Reshaping a minibinder against a HIRAN domain-containing protein

The target is a HIRAN domain-containing protein from Microbacteriaceae: MTTWLTEEFIAGVQHEPLAVTFGEHDLILRRSDARRNGTPGYGAELEVVEGDVVLGYITPYSEHEHGAVRADQFTVALPVLHRTLDGALGEIL

The starting design is an 84-residue minibinder: MSRVYKIPFRFYDEESGEWYDVDLIIEEDENEDVRLRLELDDPPEATKNIARKIRELIDEYFREFGSLDLEEYVEFFRRKLSEQ

The binder's third strand pairs with a target strand at Leu81, while its first helix lies along the target loop from Phe74 to Pro79 and reaches the target's Tyr61 and Glu65. All structures and binding effects here are computed, and none is measured. Each mutant is built on the best design so far, called the working design.

Mutant 1 has valine in place of Ala51, a first-helix residue resting on the target's Val76. With this swap, the binder is predicted to outperform the starting design. Valine reaches the target's Leu78 too, and the binder's Arg55 now lies against Phe74. The branched side chain probably fills space that alanine leaves empty. The swap is kept.

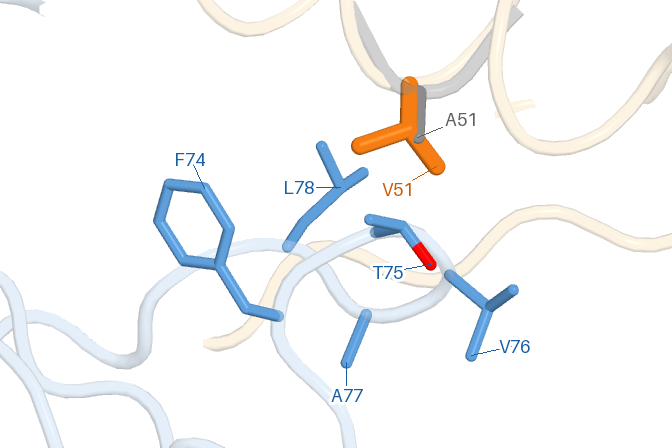
Valine in place of Ala51 near Val76 and Leu78, with the old side chain gray, the new one orange and target residues blue. Here and below, any dashes link polar atoms that lie close in one sampled model; the text counts only contacts that most of the models share.

Mutant 2 has leucine in place of Asp33, valine of Leu36, phenylalanine of Leu38 and alanine of Leu68. On the target, Asp33 hydrogen-bonds to His82, Leu36 and Leu38 touch Leu78, and Leu68 touches Glu65 and Leu81. There is reason to expect much weaker binding. The His82 bond and the contact from position 68 to Leu81 disappear, as does the salt bridge from the binder's Glu32 to Arg83. These losses may add up.

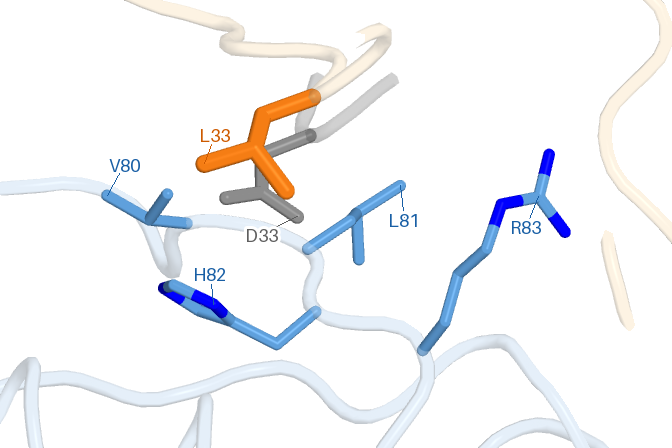
Leucine in place of Asp33, near the target's His82 and Arg83.

Mutant 3 has asparagine in place of Glu32, which pairs with the target's Arg83, and tyrosine in place of Arg55, which hydrogen-bonds to the target backbone at Phe74 and Ala77. By the model's reckoning, it binds more weakly than the working design. The salt bridge goes, and tyrosine keeps only the Ala77 bond, perhaps because one hydroxyl cannot span the loop as arginine does.

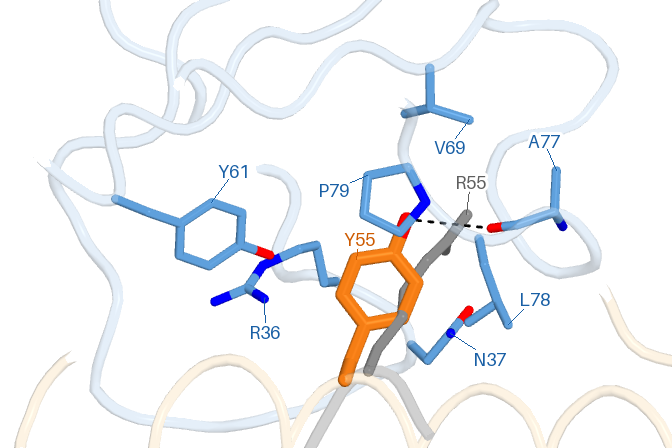
Tyrosine in place of Arg55, near the target's Ala77, Leu78 and Pro79.

Mutant 4 has valine in place of the loop-binding Arg55 and methionine in place of Ile58, which sits on the target's Tyr61 and Pro79. With both swaps, the binder is predicted to roughly match the working design, which stays. Valine gives up the backbone bonds and touches the target's Arg36, while methionine extends to Leu81. Those gains, with new helix contacts to the target's Asn37 and Tyr42, may offset the loss.

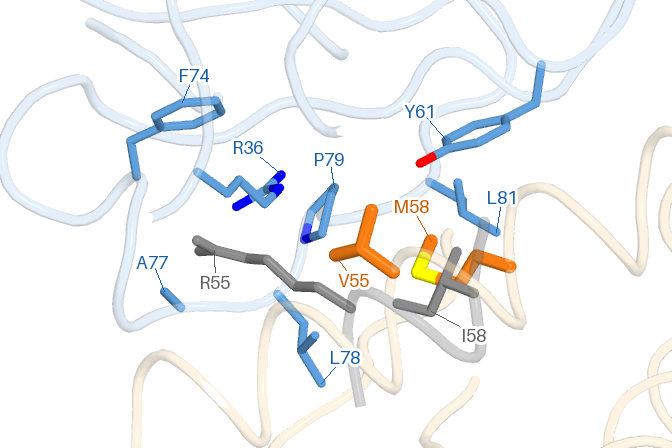
Valine and methionine in place of Arg55 and Ile58, near the target's Arg36, Tyr61, Pro79 and Leu81.

Mutant 5 has leucine in place of Lys48, which grazes the target's Thr75, and proline in place of Phe62, which lies against the target's Tyr61, Glu65 and Leu81. We can expect weaker binding. Leucine settles on Thr75, but proline makes no lasting contact. Losing the ring is a likely cost, and proline may also disturb the helix.

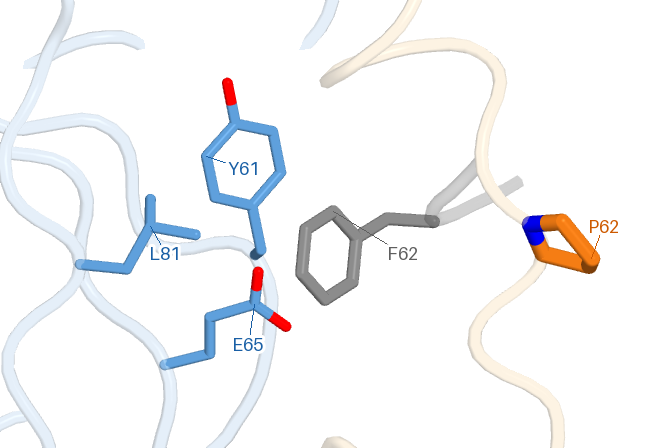
Proline in place of Phe62, near the target's Tyr61, Glu65 and Leu81.

Mutant 6 has valine in place of both Thr47 and Arg55, tyrosine of Val51 and leucine of Tyr73. The three first-helix residues face the target loop, and Tyr73, in the second helix, touches the target's Leu81. The model rates it a weaker binder. Tyr51 gains a bond to the target's Val76 backbone, apparently too little to repay the lost Arg55 bonds and the contact that positions 68 and 73 no longer make with Leu81.

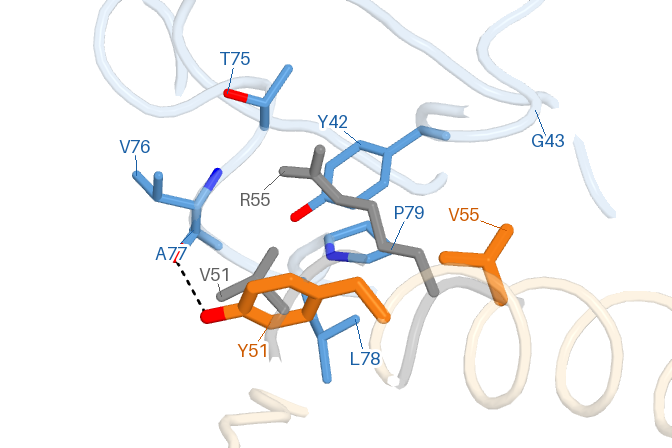
Tyrosine and valine in place of Val51 and Arg55, near the target's Tyr42, Val76 and Leu78.

Mutant 7 has asparagine in place of Asp33, glutamate of Arg35, phenylalanine of Arg55 and threonine of Ser67. Asp33 holds the target's His82, Arg35 pairs with its Glu91, Arg55 grips its loop, and Ser67 only brushes its Ser62 and Glu65. With these swaps, the binder is predicted to fall far behind. Asparagine preserves the His82 bond, but the Glu91 bridge and the loop bonds vanish. Reversing a charge near Glu91 plausibly contributes.

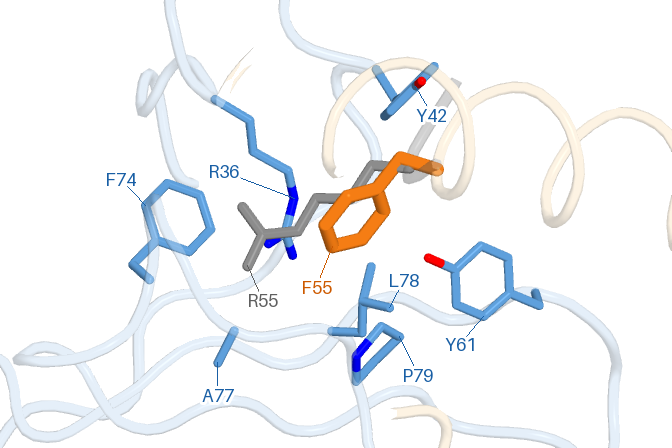
Phenylalanine in place of Arg55, near the target's Arg36, Leu78 and Pro79.

Mutant 8 has valine in place of Phe62 and tyrosine in place of the loop residue Leu68. Both old side chains touch the target's Glu65 and Leu81. Binding is expected to be much weaker. The model cannot place this binder reliably, so its contacts offer no explanation.

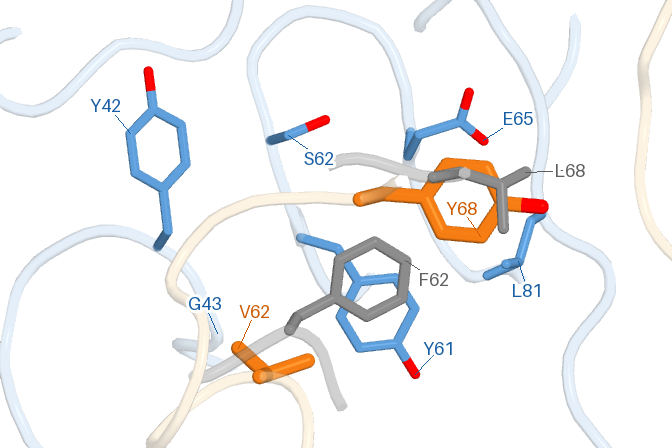
Valine and tyrosine in place of Phe62 and Leu68, near the target's Tyr61, Glu65 and Leu81.

Mutant 9 has tryptophan in place of Arg35, threonine of Lys48, methionine of Arg55 and valine of Ile58. The old residues meet the target at Glu91, Thr75, the loop backbone and Pro79, respectively. By the model's reckoning, this is a far weaker binder. Its position on the target is uncertain, so we can only guess that losing both arginines' polar bonds matters.

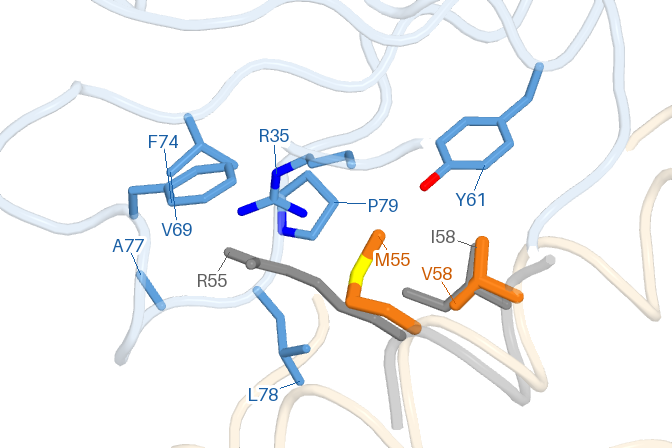
Methionine and valine in place of Arg55 and Ile58, near the target's Tyr61, Phe74 and Pro79.

Mutant 10 has serine in place of Asp33, tyrosine of both Ile54 and Leu68, and leucine of Tyr73. On the target, Asp33 bonds to His82, Ile54 touches Leu78, and the other two touch Leu81. So altered, the binder is predicted to underperform the working design. The new tyrosines keep the old contacts, but the His82 bond and Glu32's salt bridge go, and Leu73 hardly reaches Leu81. Extra bulk seems not to compensate.

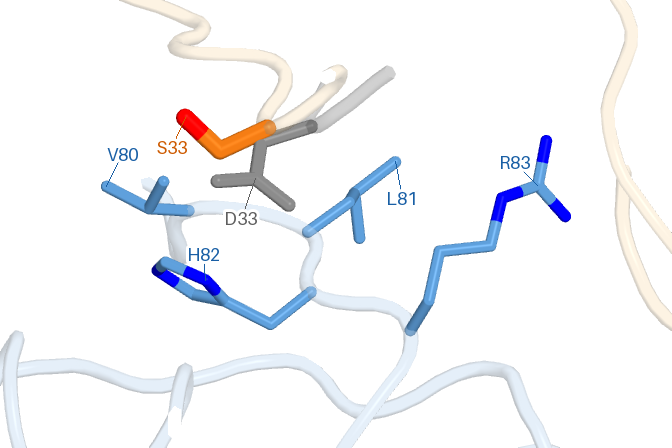
Serine in place of Asp33, near the target's His82 and Arg83.

Mutant 11 has threonine in place of Ser16, a loop residue away from the interface, and alanine in place of Val51, which covers the target's Val76 and Leu78. There is reason to expect weaker binding. Alanine loses Leu78, and the binder's Arg55 comes off Phe74. This mirrors the first mutant and supports the idea that valine fills a gap.

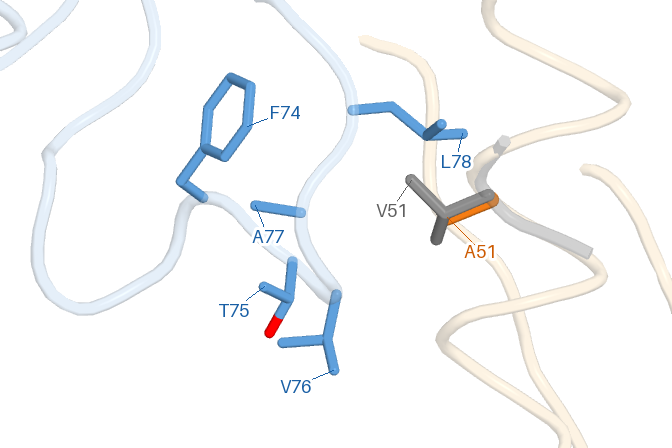
Alanine in place of Val51, near the target's Phe74, Val76 and Leu78.

Mutant 12 has tyrosine in place of Phe62, the ring against the target's Tyr61, Glu65 and Leu81. The model judges it a far weaker binder. Tyrosine keeps the first two contacts but loses Leu81. Only a hydroxyl is added, which suggests a snug site with little tolerance for a polar tip.

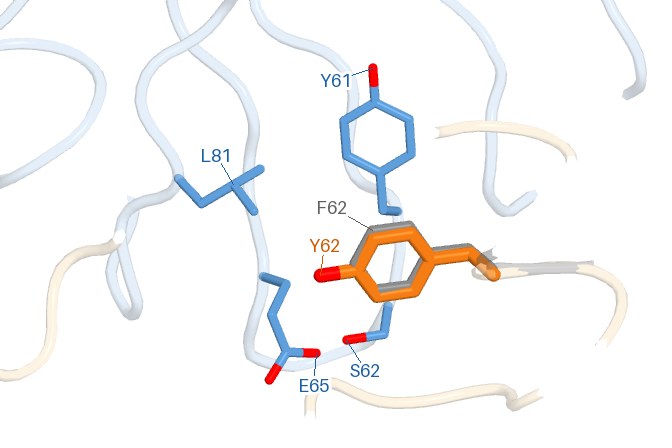
Tyrosine in place of Phe62, near the target's Tyr61, Glu65 and Leu81.

Mutant 13 has glutamine in place of Leu36, a strand residue on the target's Leu78, and methionine in place of Leu70, a second-helix residue with no lasting target contact. With these swaps, the binder is predicted to beat the working design. Glutamine still touches Leu78 and adds a hydrogen bond to the target's Pro79 backbone, although the binder's Leu68 and Tyr73 leave Leu81. Met70 makes no contact, so the new bond is the likelier cause, though it is not tested alone. Both swaps carry forward.

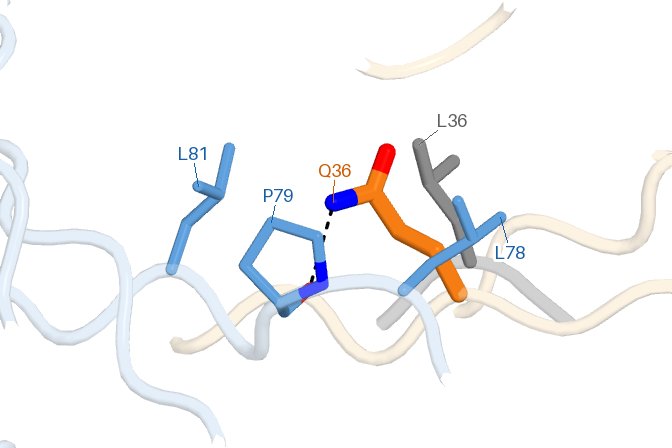
Glutamine in place of Leu36, near the target's Leu78, Pro79 and Leu81.

Mutant 14 has glycine in place of Glu32, alanine of Val34, valine of Ile54 and serine of Asp59. On the target, Glu32 pairs with Arg83, Val34 bonds backbone to backbone with Leu81, Ile54 touches Leu78, and Asp59 grazes Tyr61. We can expect stronger binding. The salt bridge goes, but the strand pairing holds, and the binder's Gln36 and Tyr73 now touch Leu81. Smaller side chains may let the surfaces settle together. All four swaps join the working design.

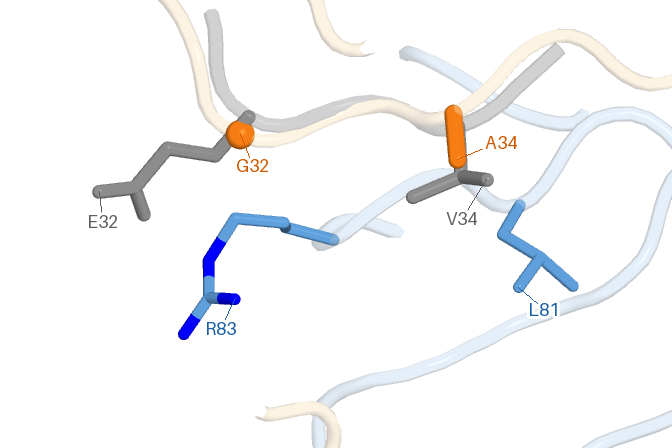
Glycine and alanine in place of Glu32 and Val34, near the target's Leu81 and Arg83.

Mutant 15 has threonine in place of Ile58, which touches the target's Tyr61 and Pro79, and tyrosine in place of Ser59, which only skims Tyr61. By the model's reckoning, it binds far more weakly. Both new residues touch Tyr61, but threonine loses Pro79. It is probably too short and polar for a spot where methionine was tolerated.

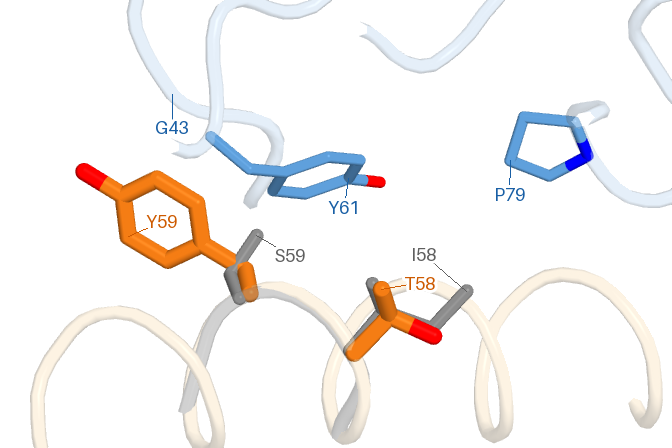
Threonine and tyrosine in place of Ile58 and Ser59, near the target's Tyr61 and Pro79.

Mutant 16 has glutamate in place of Asp33, tyrosine of Ala34, lysine of Arg35 and leucine of Phe62. Asp33 now bonds to the target's His82 and Arg83 backbone, Arg35 pairs with its Glu91, and Ala34 and Phe62 touch its Leu81. With these swaps, the binder is predicted to trail badly. Strand pairing survives, but Glu33 and Lys35 lose the polar bonds, and Leu62 misses Leu81. Keeping a charge seems insufficient when side-chain shape changes.

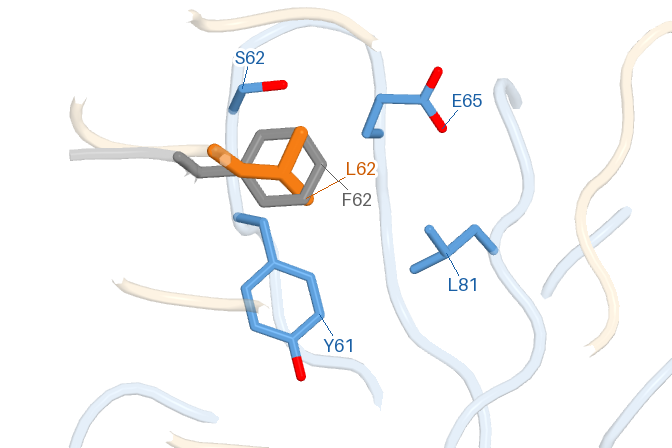
Leucine in place of Phe62, near the target's Tyr61, Glu65 and Leu81.

Mutant 17 has tyrosine in place of Arg35, which meets the target's Val80 and Glu91, and asparagine in place of Leu68, which rests on its Glu65. Binding is expected to weaken. Tyrosine stays on Val80 but cannot form the salt bridge, and asparagine makes only glancing contacts. Either loss could be responsible.

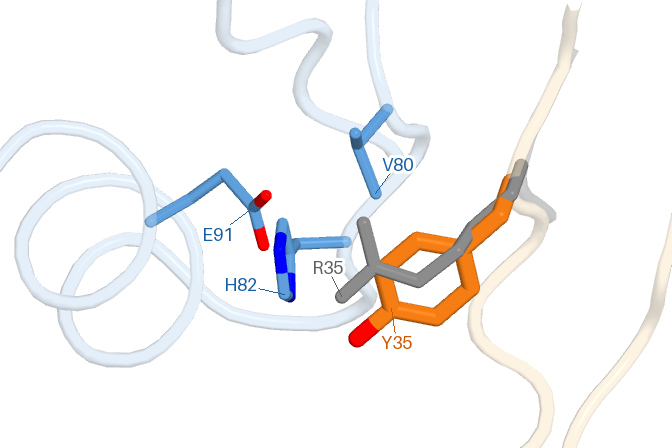
Tyrosine in place of Arg35, near the target's Val80 and Glu91.

Mutant 18 has glutamate in place of Asp33, the partner of the target's His82 and Arg83, and glycine in place of Ser59, just beside its Tyr61. The model rates it weaker than the working design. Glutamate gains a salt bridge to Arg83, but loses the His82 bond and approaches the target's negative Glu65. That repulsion may hurt, as may glycine's tendency to loosen a helix.

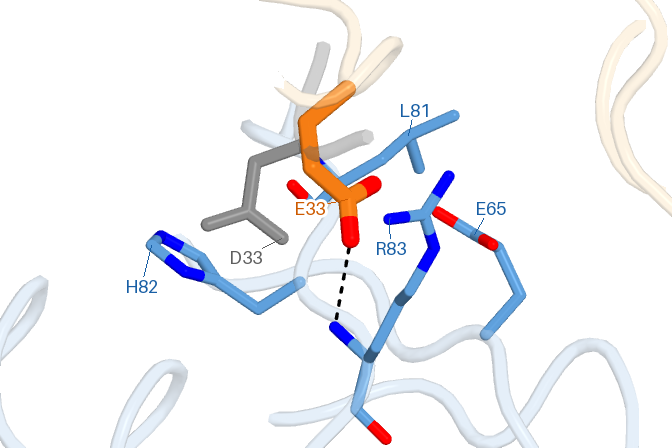
Glutamate in place of Asp33, near the target's Glu65, His82 and Arg83.

The best design is mutant 14, which carries Gly32, Ala34, Gln36, Val51, Val54, Ser59 and Met70. It has a confidently modelled interface and is predicted to bind far better than the start.

Its sequence is: MSRVYKIPFRFYDEESGEWYDVDLIIEEDENGDARQRLELDDPPEATKNIVRKVRELISEYFREFGSLDMEEYVEFFRRKLSEQ

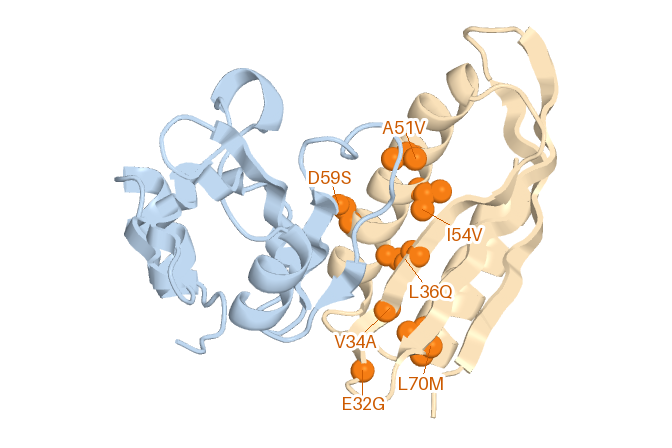
The final complex, with the target pale blue, the binder pale orange and side chains that differ from the start as orange spheres.

The predictions favor a binder that pairs a strand with the target's Leu81 and covers the hydrophobic stretch around Val76, Leu78 and Pro79. The clearest preferences in the binder are valine over alanine at 51 and phenylalanine over tyrosine at 62. Position 58 appears to want a sizeable hydrophobic side chain, while small ones suffice at 34 and 54, and Leu38, Leu68 and Tyr73 complete the packing.

Among polar residues, the predictions favor Asp33 for the target's His82, Arg35 for its Glu91 and Gln36 for its Pro79 backbone, though this evidence comes from combined swaps. Arg55 suits the target's loop backbone but may be replaceable if other contacts compensate, and the salt bridge to Arg83 looks dispensable. The changes to avoid are replacing Phe62, putting a short polar residue at 58, and giving up the bonds to His82 and Glu91.